# Editing a minibinder against a bacterial GYD domain protein

The target is a bacterial GYD domain-containing protein. Its site consists of a helical face, a neighbouring strand and the adjoining loops, and the binder is a 90-residue miniprotein.

Target sequence: MAHFLFQWTYTDRAIKAMLDKPQDRAGELRKAVEAFGGKVHQFFFSIGAYDGVAVLEFPDIESCAACNLTLAGAGANRTQLITLLLSPAEGHGAMQTASQTRTGYQPPVGYSWPSVG

Starting binder: GLRMRFRMLNLDLSPRDRATLEAALRRIVRPFRNGTIDVYYVLRDGVPTAILYIRDGDLYLKVELIIARDRNGNPFFPTMRVERLDRRRR

At the start, binder residues 78 to 84 pair with the backbone of the target strand, while binder helix 1 lies near target Glu62. Every structure and effect reported here comes from computation, not measurement. Each mutant is compared with the parent sequence, meaning the best design so far.

## Leu59Thr

Introducing Leu59Thr is predicted to raise binding. In binder strand 4, leucine rests against target Gly73, whereas threonine only grazes it. A shorter, beta-branched side chain may fit this helix end better, even though binder Arg84 loses its hydrogen bond to the target Gly75 backbone. The edit is kept.

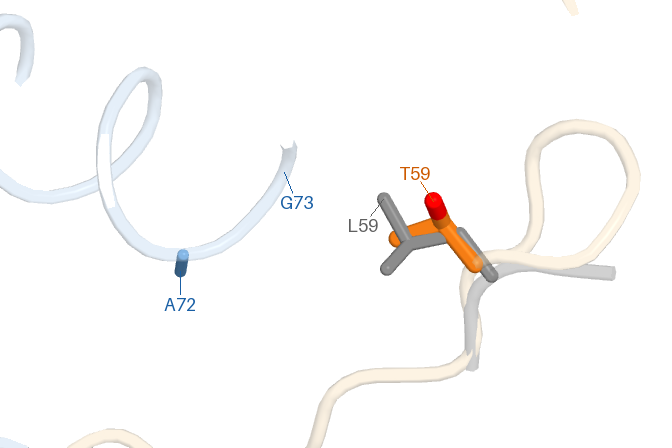
Leu59Thr beside target Ala72 and Gly73, with the old side chain gray, the new one orange and target residues blue. The close-ups each come from a single predicted structure, whose polar contacts are dashed; the text goes by what most predictions agree on, which may be fewer bonds.

## Ile28Leu/Met80Val

Set against the parent sequence, Ile28Leu/Met80Val is a far weaker binder in the prediction. Binder Ile28 in helix 1 and Met80 in strand 7 both cover target Ala65 and Leu69 beforehand. The mutant cannot be placed reliably, so damage to this hydrophobic patch is only an inference, and neither edit can be blamed alone. Both are dropped.

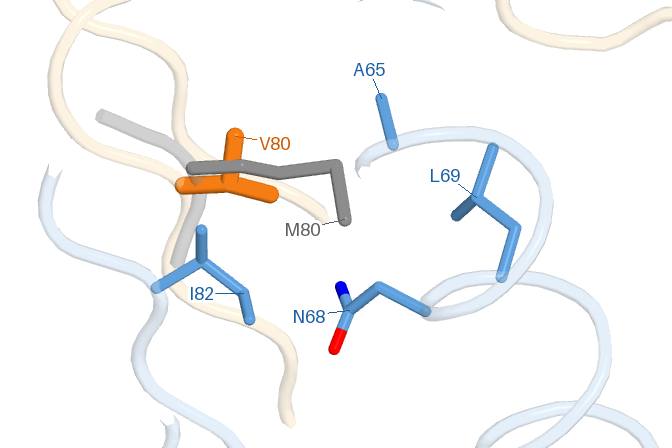
Met80Val with target Ala65, Asn68, Leu69 and Ile82.

## Arg30Ala

The bottom line on Arg30Ala is poorer predicted binding. This binder loop arginine brushes target Phe36, Glu62 and Ala66, while alanine makes no lasting contact. Losing positive charge near Glu62 may matter, but such light contacts leave the cause uncertain. Arg30 stays.

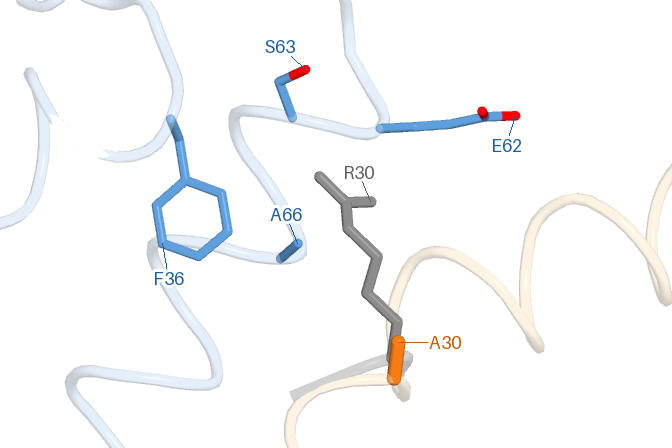
Arg30Ala near target Phe36, Glu62, Ser63 and Ala66.

## Arg81Glu

Introducing Arg81Glu into the binder keeps its computed affinity about level. Either side chain lies against target Leu81, suggesting that this strand 7 contact depends on the carbon stem more than the charged tip. Binder Ile54 gains contact with target Leu69 without evident benefit, and the edit is not adopted.

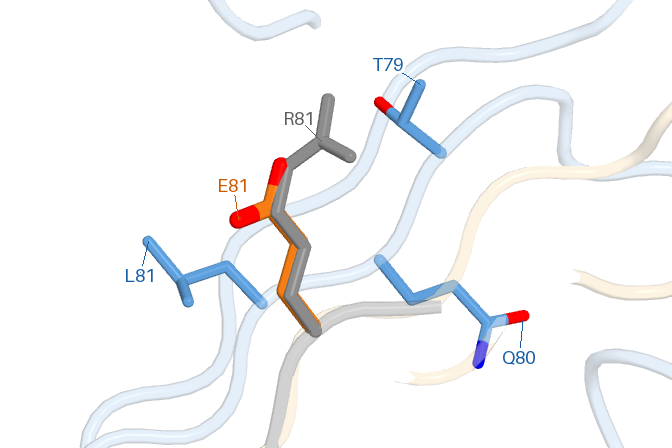
Arg81Glu alongside target Thr79, Gln80 and Leu81.

## Ala24Lys

Ala24Lys is expected to raise binding greatly. Alanine in binder helix 1 scarcely reaches target Glu62, but lysine lies against it and forms a salt bridge. Binder Arg27 also gains a salt bridge to target Asp60. A long, positive side chain appears well matched to this acidic patch, and Lys24 joins the parent sequence.

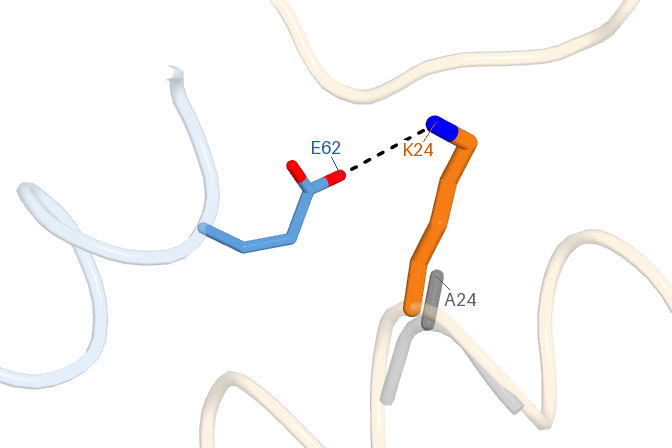
Ala24Lys with target Glu62.

## Val47Ile

The Val47Ile mutant is modelled as roughly equivalent to the parent sequence. Neither residue at this position in binder strand 3 contacts the target consistently, so the extra carbon presumably has nothing to engage. Val47 stays.

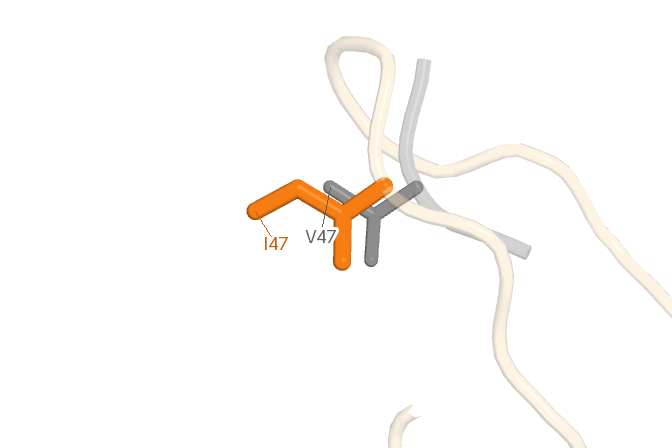
Val47Ile, with no target residue close enough to draw.

## Arg30Ala with Lys24 present

For Arg30Ala on this parent sequence, the verdict is essentially unaffected predicted binding. Binder Arg30 now leans on target Phe36, and alanine gives up that contact. The same edit hurts before Lys24 arrives, so perhaps the lysine makes another positive charge near target Glu62 dispensable. Arg30 is retained.

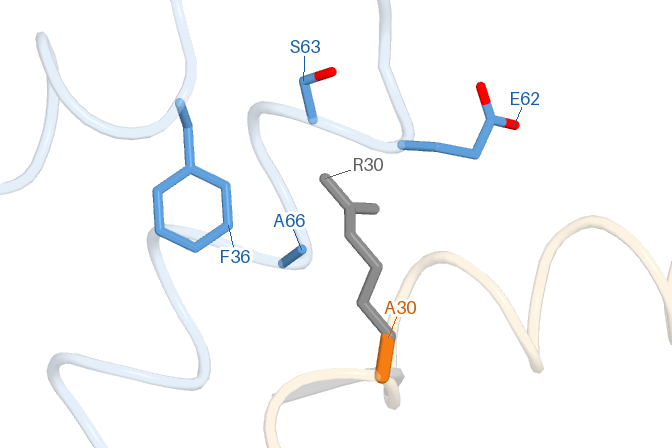
Arg30Ala and target Phe36, Glu62, Ser63 and Ala66.

## Arg84Leu/Arg87Pro

Introducing Arg84Leu/Arg87Pro raises the binder's predicted affinity. In strand 7, Leu84 preserves the packing and backbone hydrogen bond with target Arg78 and also settles against Gly75. Binder loop position 87 has no persistent target contact before or after. Elsewhere, binder Val82 gains target Leu69, while binder Pro31 loses target Thr70.

Leucine may relieve repulsion from target Arg78, and proline may stiffen the binder's tail, but their contributions cannot be separated. Both are carried forward.

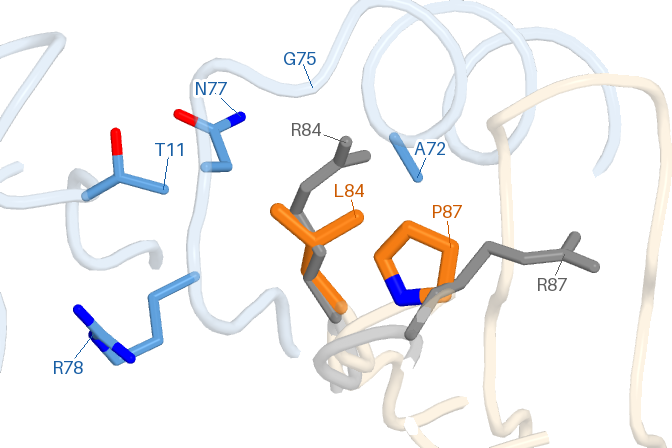
Arg84Leu/Arg87Pro with target Thr11, Ala72, Gly75, Asn77 and Arg78.

## Arg27Met/Phe77Val

Arg27Met/Phe77Val is predicted to lower binding. Methionine in binder helix 1 still touches target Glu62 but cannot form arginine's salt bridges to Asp60 and Glu62. Binder loop residue 77 skims target Ile61 either way, and binder Thr79 loses contact with target Thr83. The missing charge is a plausible cause, though Phe77Val may contribute. Neither edit is kept.

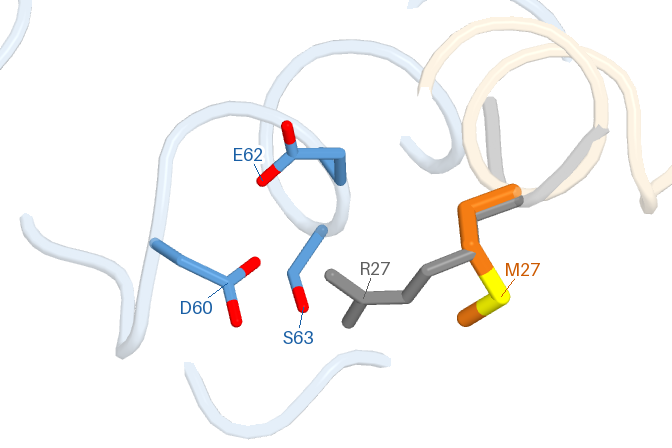
Arg27Met near target Asp60, Glu62 and Ser63.

## Val82Phe

Compared with the parent sequence, Val82Phe is computed to be a much weaker binder. In strand 7, phenylalanine retains valine's contacts with target Leu69 and Gln80 and adds Asn68 and Ala72. Binder Val29 also reaches Leu69. However, binder Met80, Thr79 and Arg30 lose their packing against target Leu69, Thr83 and Phe36, respectively.

The ring probably crowds a snug space, gaining contacts at its neighbours' expense. Val82 stays.

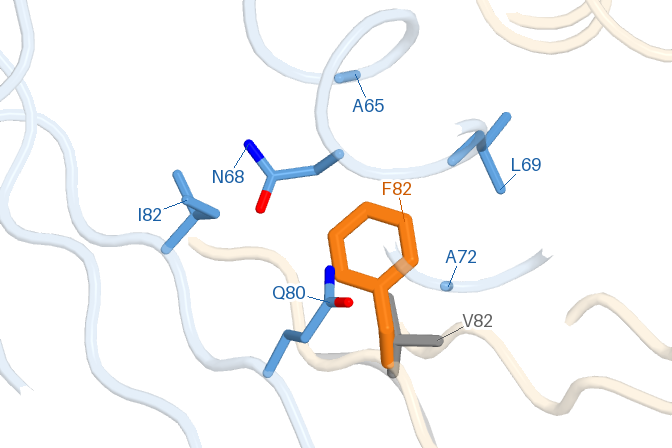
Val82Phe among target Ala65, Asn68, Leu69, Ala72, Gln80 and Ile82.

## Thr59Ile

The bottom line on Thr59Ile is little change in predicted binding. In the current parent sequence, binder Thr59 hydrogen-bonds to the target Gly73 backbone. Isoleucine substitutes nonpolar contact, and binder Val82 loses target Leu69. Threonine and isoleucine both branch at the beta carbon, unlike leucine, so shape may matter more than the hydrogen bond. Thr59 remains.

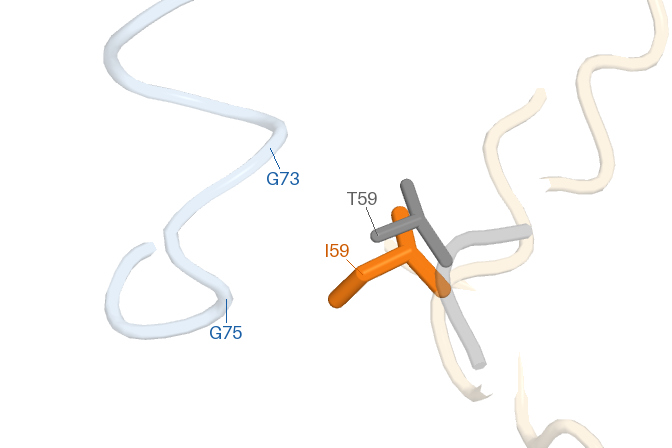
Thr59Ile beside target Gly73 and Gly75.

## Pro78Val

Introducing Pro78Val lowers the binder's modelled affinity. Proline, just before strand 7, nestles against target Leu84 and shares a backbone hydrogen bond with it. Valine loses that bond and only brushes target Ile82 and Leu84, while binder Thr79 and Val82 lose target Thr83 and Leu69. Proline's rigid ring may align the strand for pairing, and it is retained.

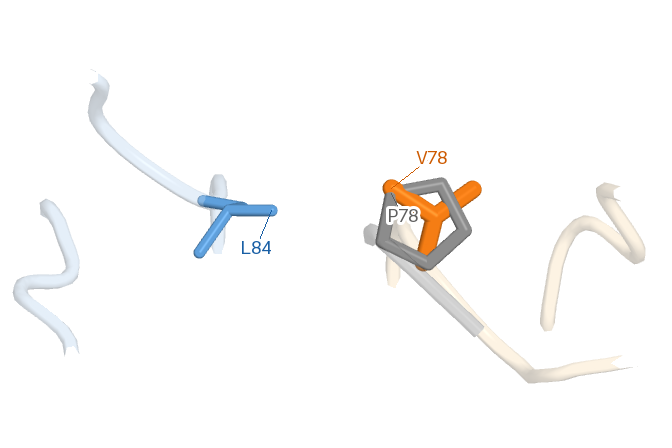
Pro78Val next to target Leu84.

## Phe76Tyr

Phe76Tyr is expected to leave binding intact. Either aromatic ring in binder strand 6 sits against target Ile61, and the added hydroxyl appears to offer nothing further. Phe76 stays.

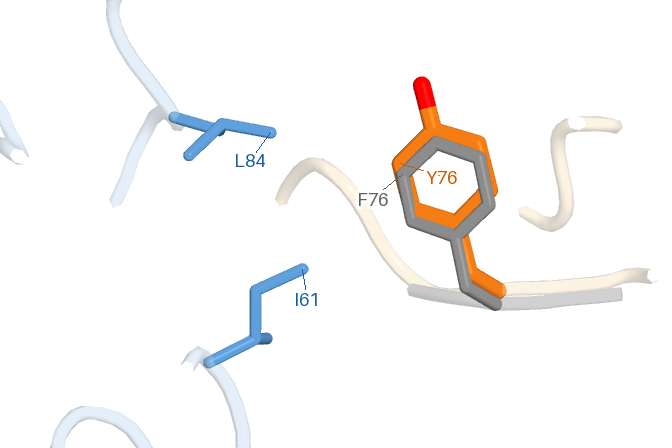
Phe76Tyr with target Ile61 and Leu84.

## Phe77Glu

The Phe77Glu mutant is a far weaker predicted binder than the parent sequence. The loop phenylalanine hardly contacts target Ile61, but glutamate brings a negative charge close to target Glu62. Binder Thr79 and Val82 also lose target Thr83 and Leu69. Repulsion likely unsettles the interface even from this marginal position, and the edit is discarded.

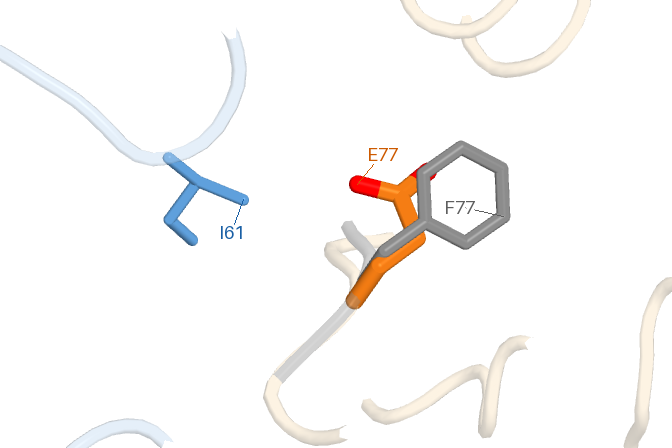
Phe77Glu near target Ile61.

## Met80Trp

For Met80Trp, computed binding is about unchanged. Binder Met80 spans target Ala65, Asn68, Leu69 and Ile82. Tryptophan gives up Leu69, reaches Ile61 and Cys64, and hydrogen-bonds to Asn68 while preserving the backbone bond to Ile82. Binder Thr79 trades contact with target Thr83 for a hydrogen bond to the Ile82 backbone. Gains and losses seem to cancel, and Met80 stays.

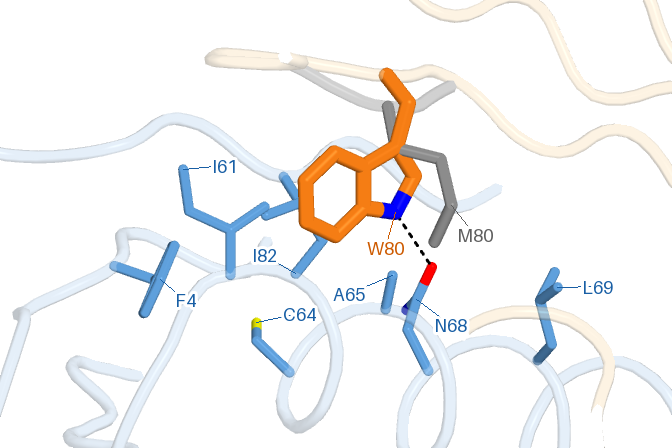
Met80Trp among target Phe4, Ile61, Cys64, Ala65, Asn68, Leu69 and Ile82.

## Met80Val

Introducing Met80Val alone lowers predicted affinity. Valine keeps the backbone hydrogen bond to target Ile82 but loses methionine's side-chain contacts with Ala65, Asn68, Leu69 and Ile82. Since tryptophan is tolerated, valine is probably too short to reach the target helix. The edit is dropped.

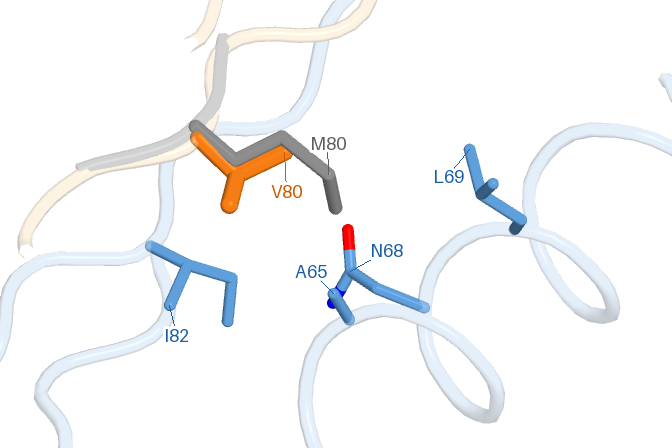
Met80Val with target Ala65, Asn68, Leu69 and Ile82.

## The resulting design

The best design carries Ala24Lys/Leu59Thr/Arg84Leu/Arg87Pro. It is predicted to bind far better than the starting binder, with a confidently modelled interface.

Final binder: GLRMRFRMLNLDLSPRDRATLEAKLRRIVRPFRNGTIDVYYVLRDGVPTAILYIRDGDTYLKVELIIARDRNGNPFFPTMRVELLDPRRR

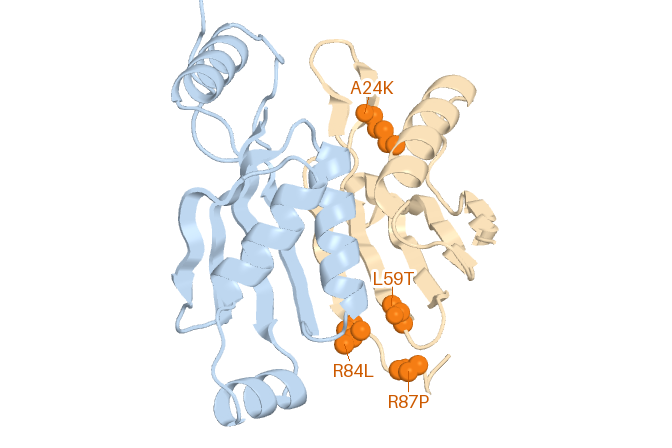
The final complex, with the target pale blue, the binder pale orange and side chains that differ from the start as orange spheres.

## What this target wants from a binder

The predictions favor a binder strand paired with the target backbone from Arg78 to Leu84. Along it, they prefer proline at binder position 78, a long hydrophobic side chain such as methionine or tryptophan at 80, and compact valine at 82. Binder Leu84 is favored together with Pro87.

Facing target Asp60 and Glu62, they favor long, positive side chains, most clearly binder Lys24 and probably Arg27. Beta-branched threonine or isoleucine suits binder position 59, and either phenylalanine or tyrosine suits 76. Binder Ile28, Pro31, Phe32 and Leu61 add nonpolar cover for the target helix, though none is tested alone.

The predictions argue against negative charge at binder position 77, a bulky ring at 82, a short side chain at 80, and trading Pro78 for valine.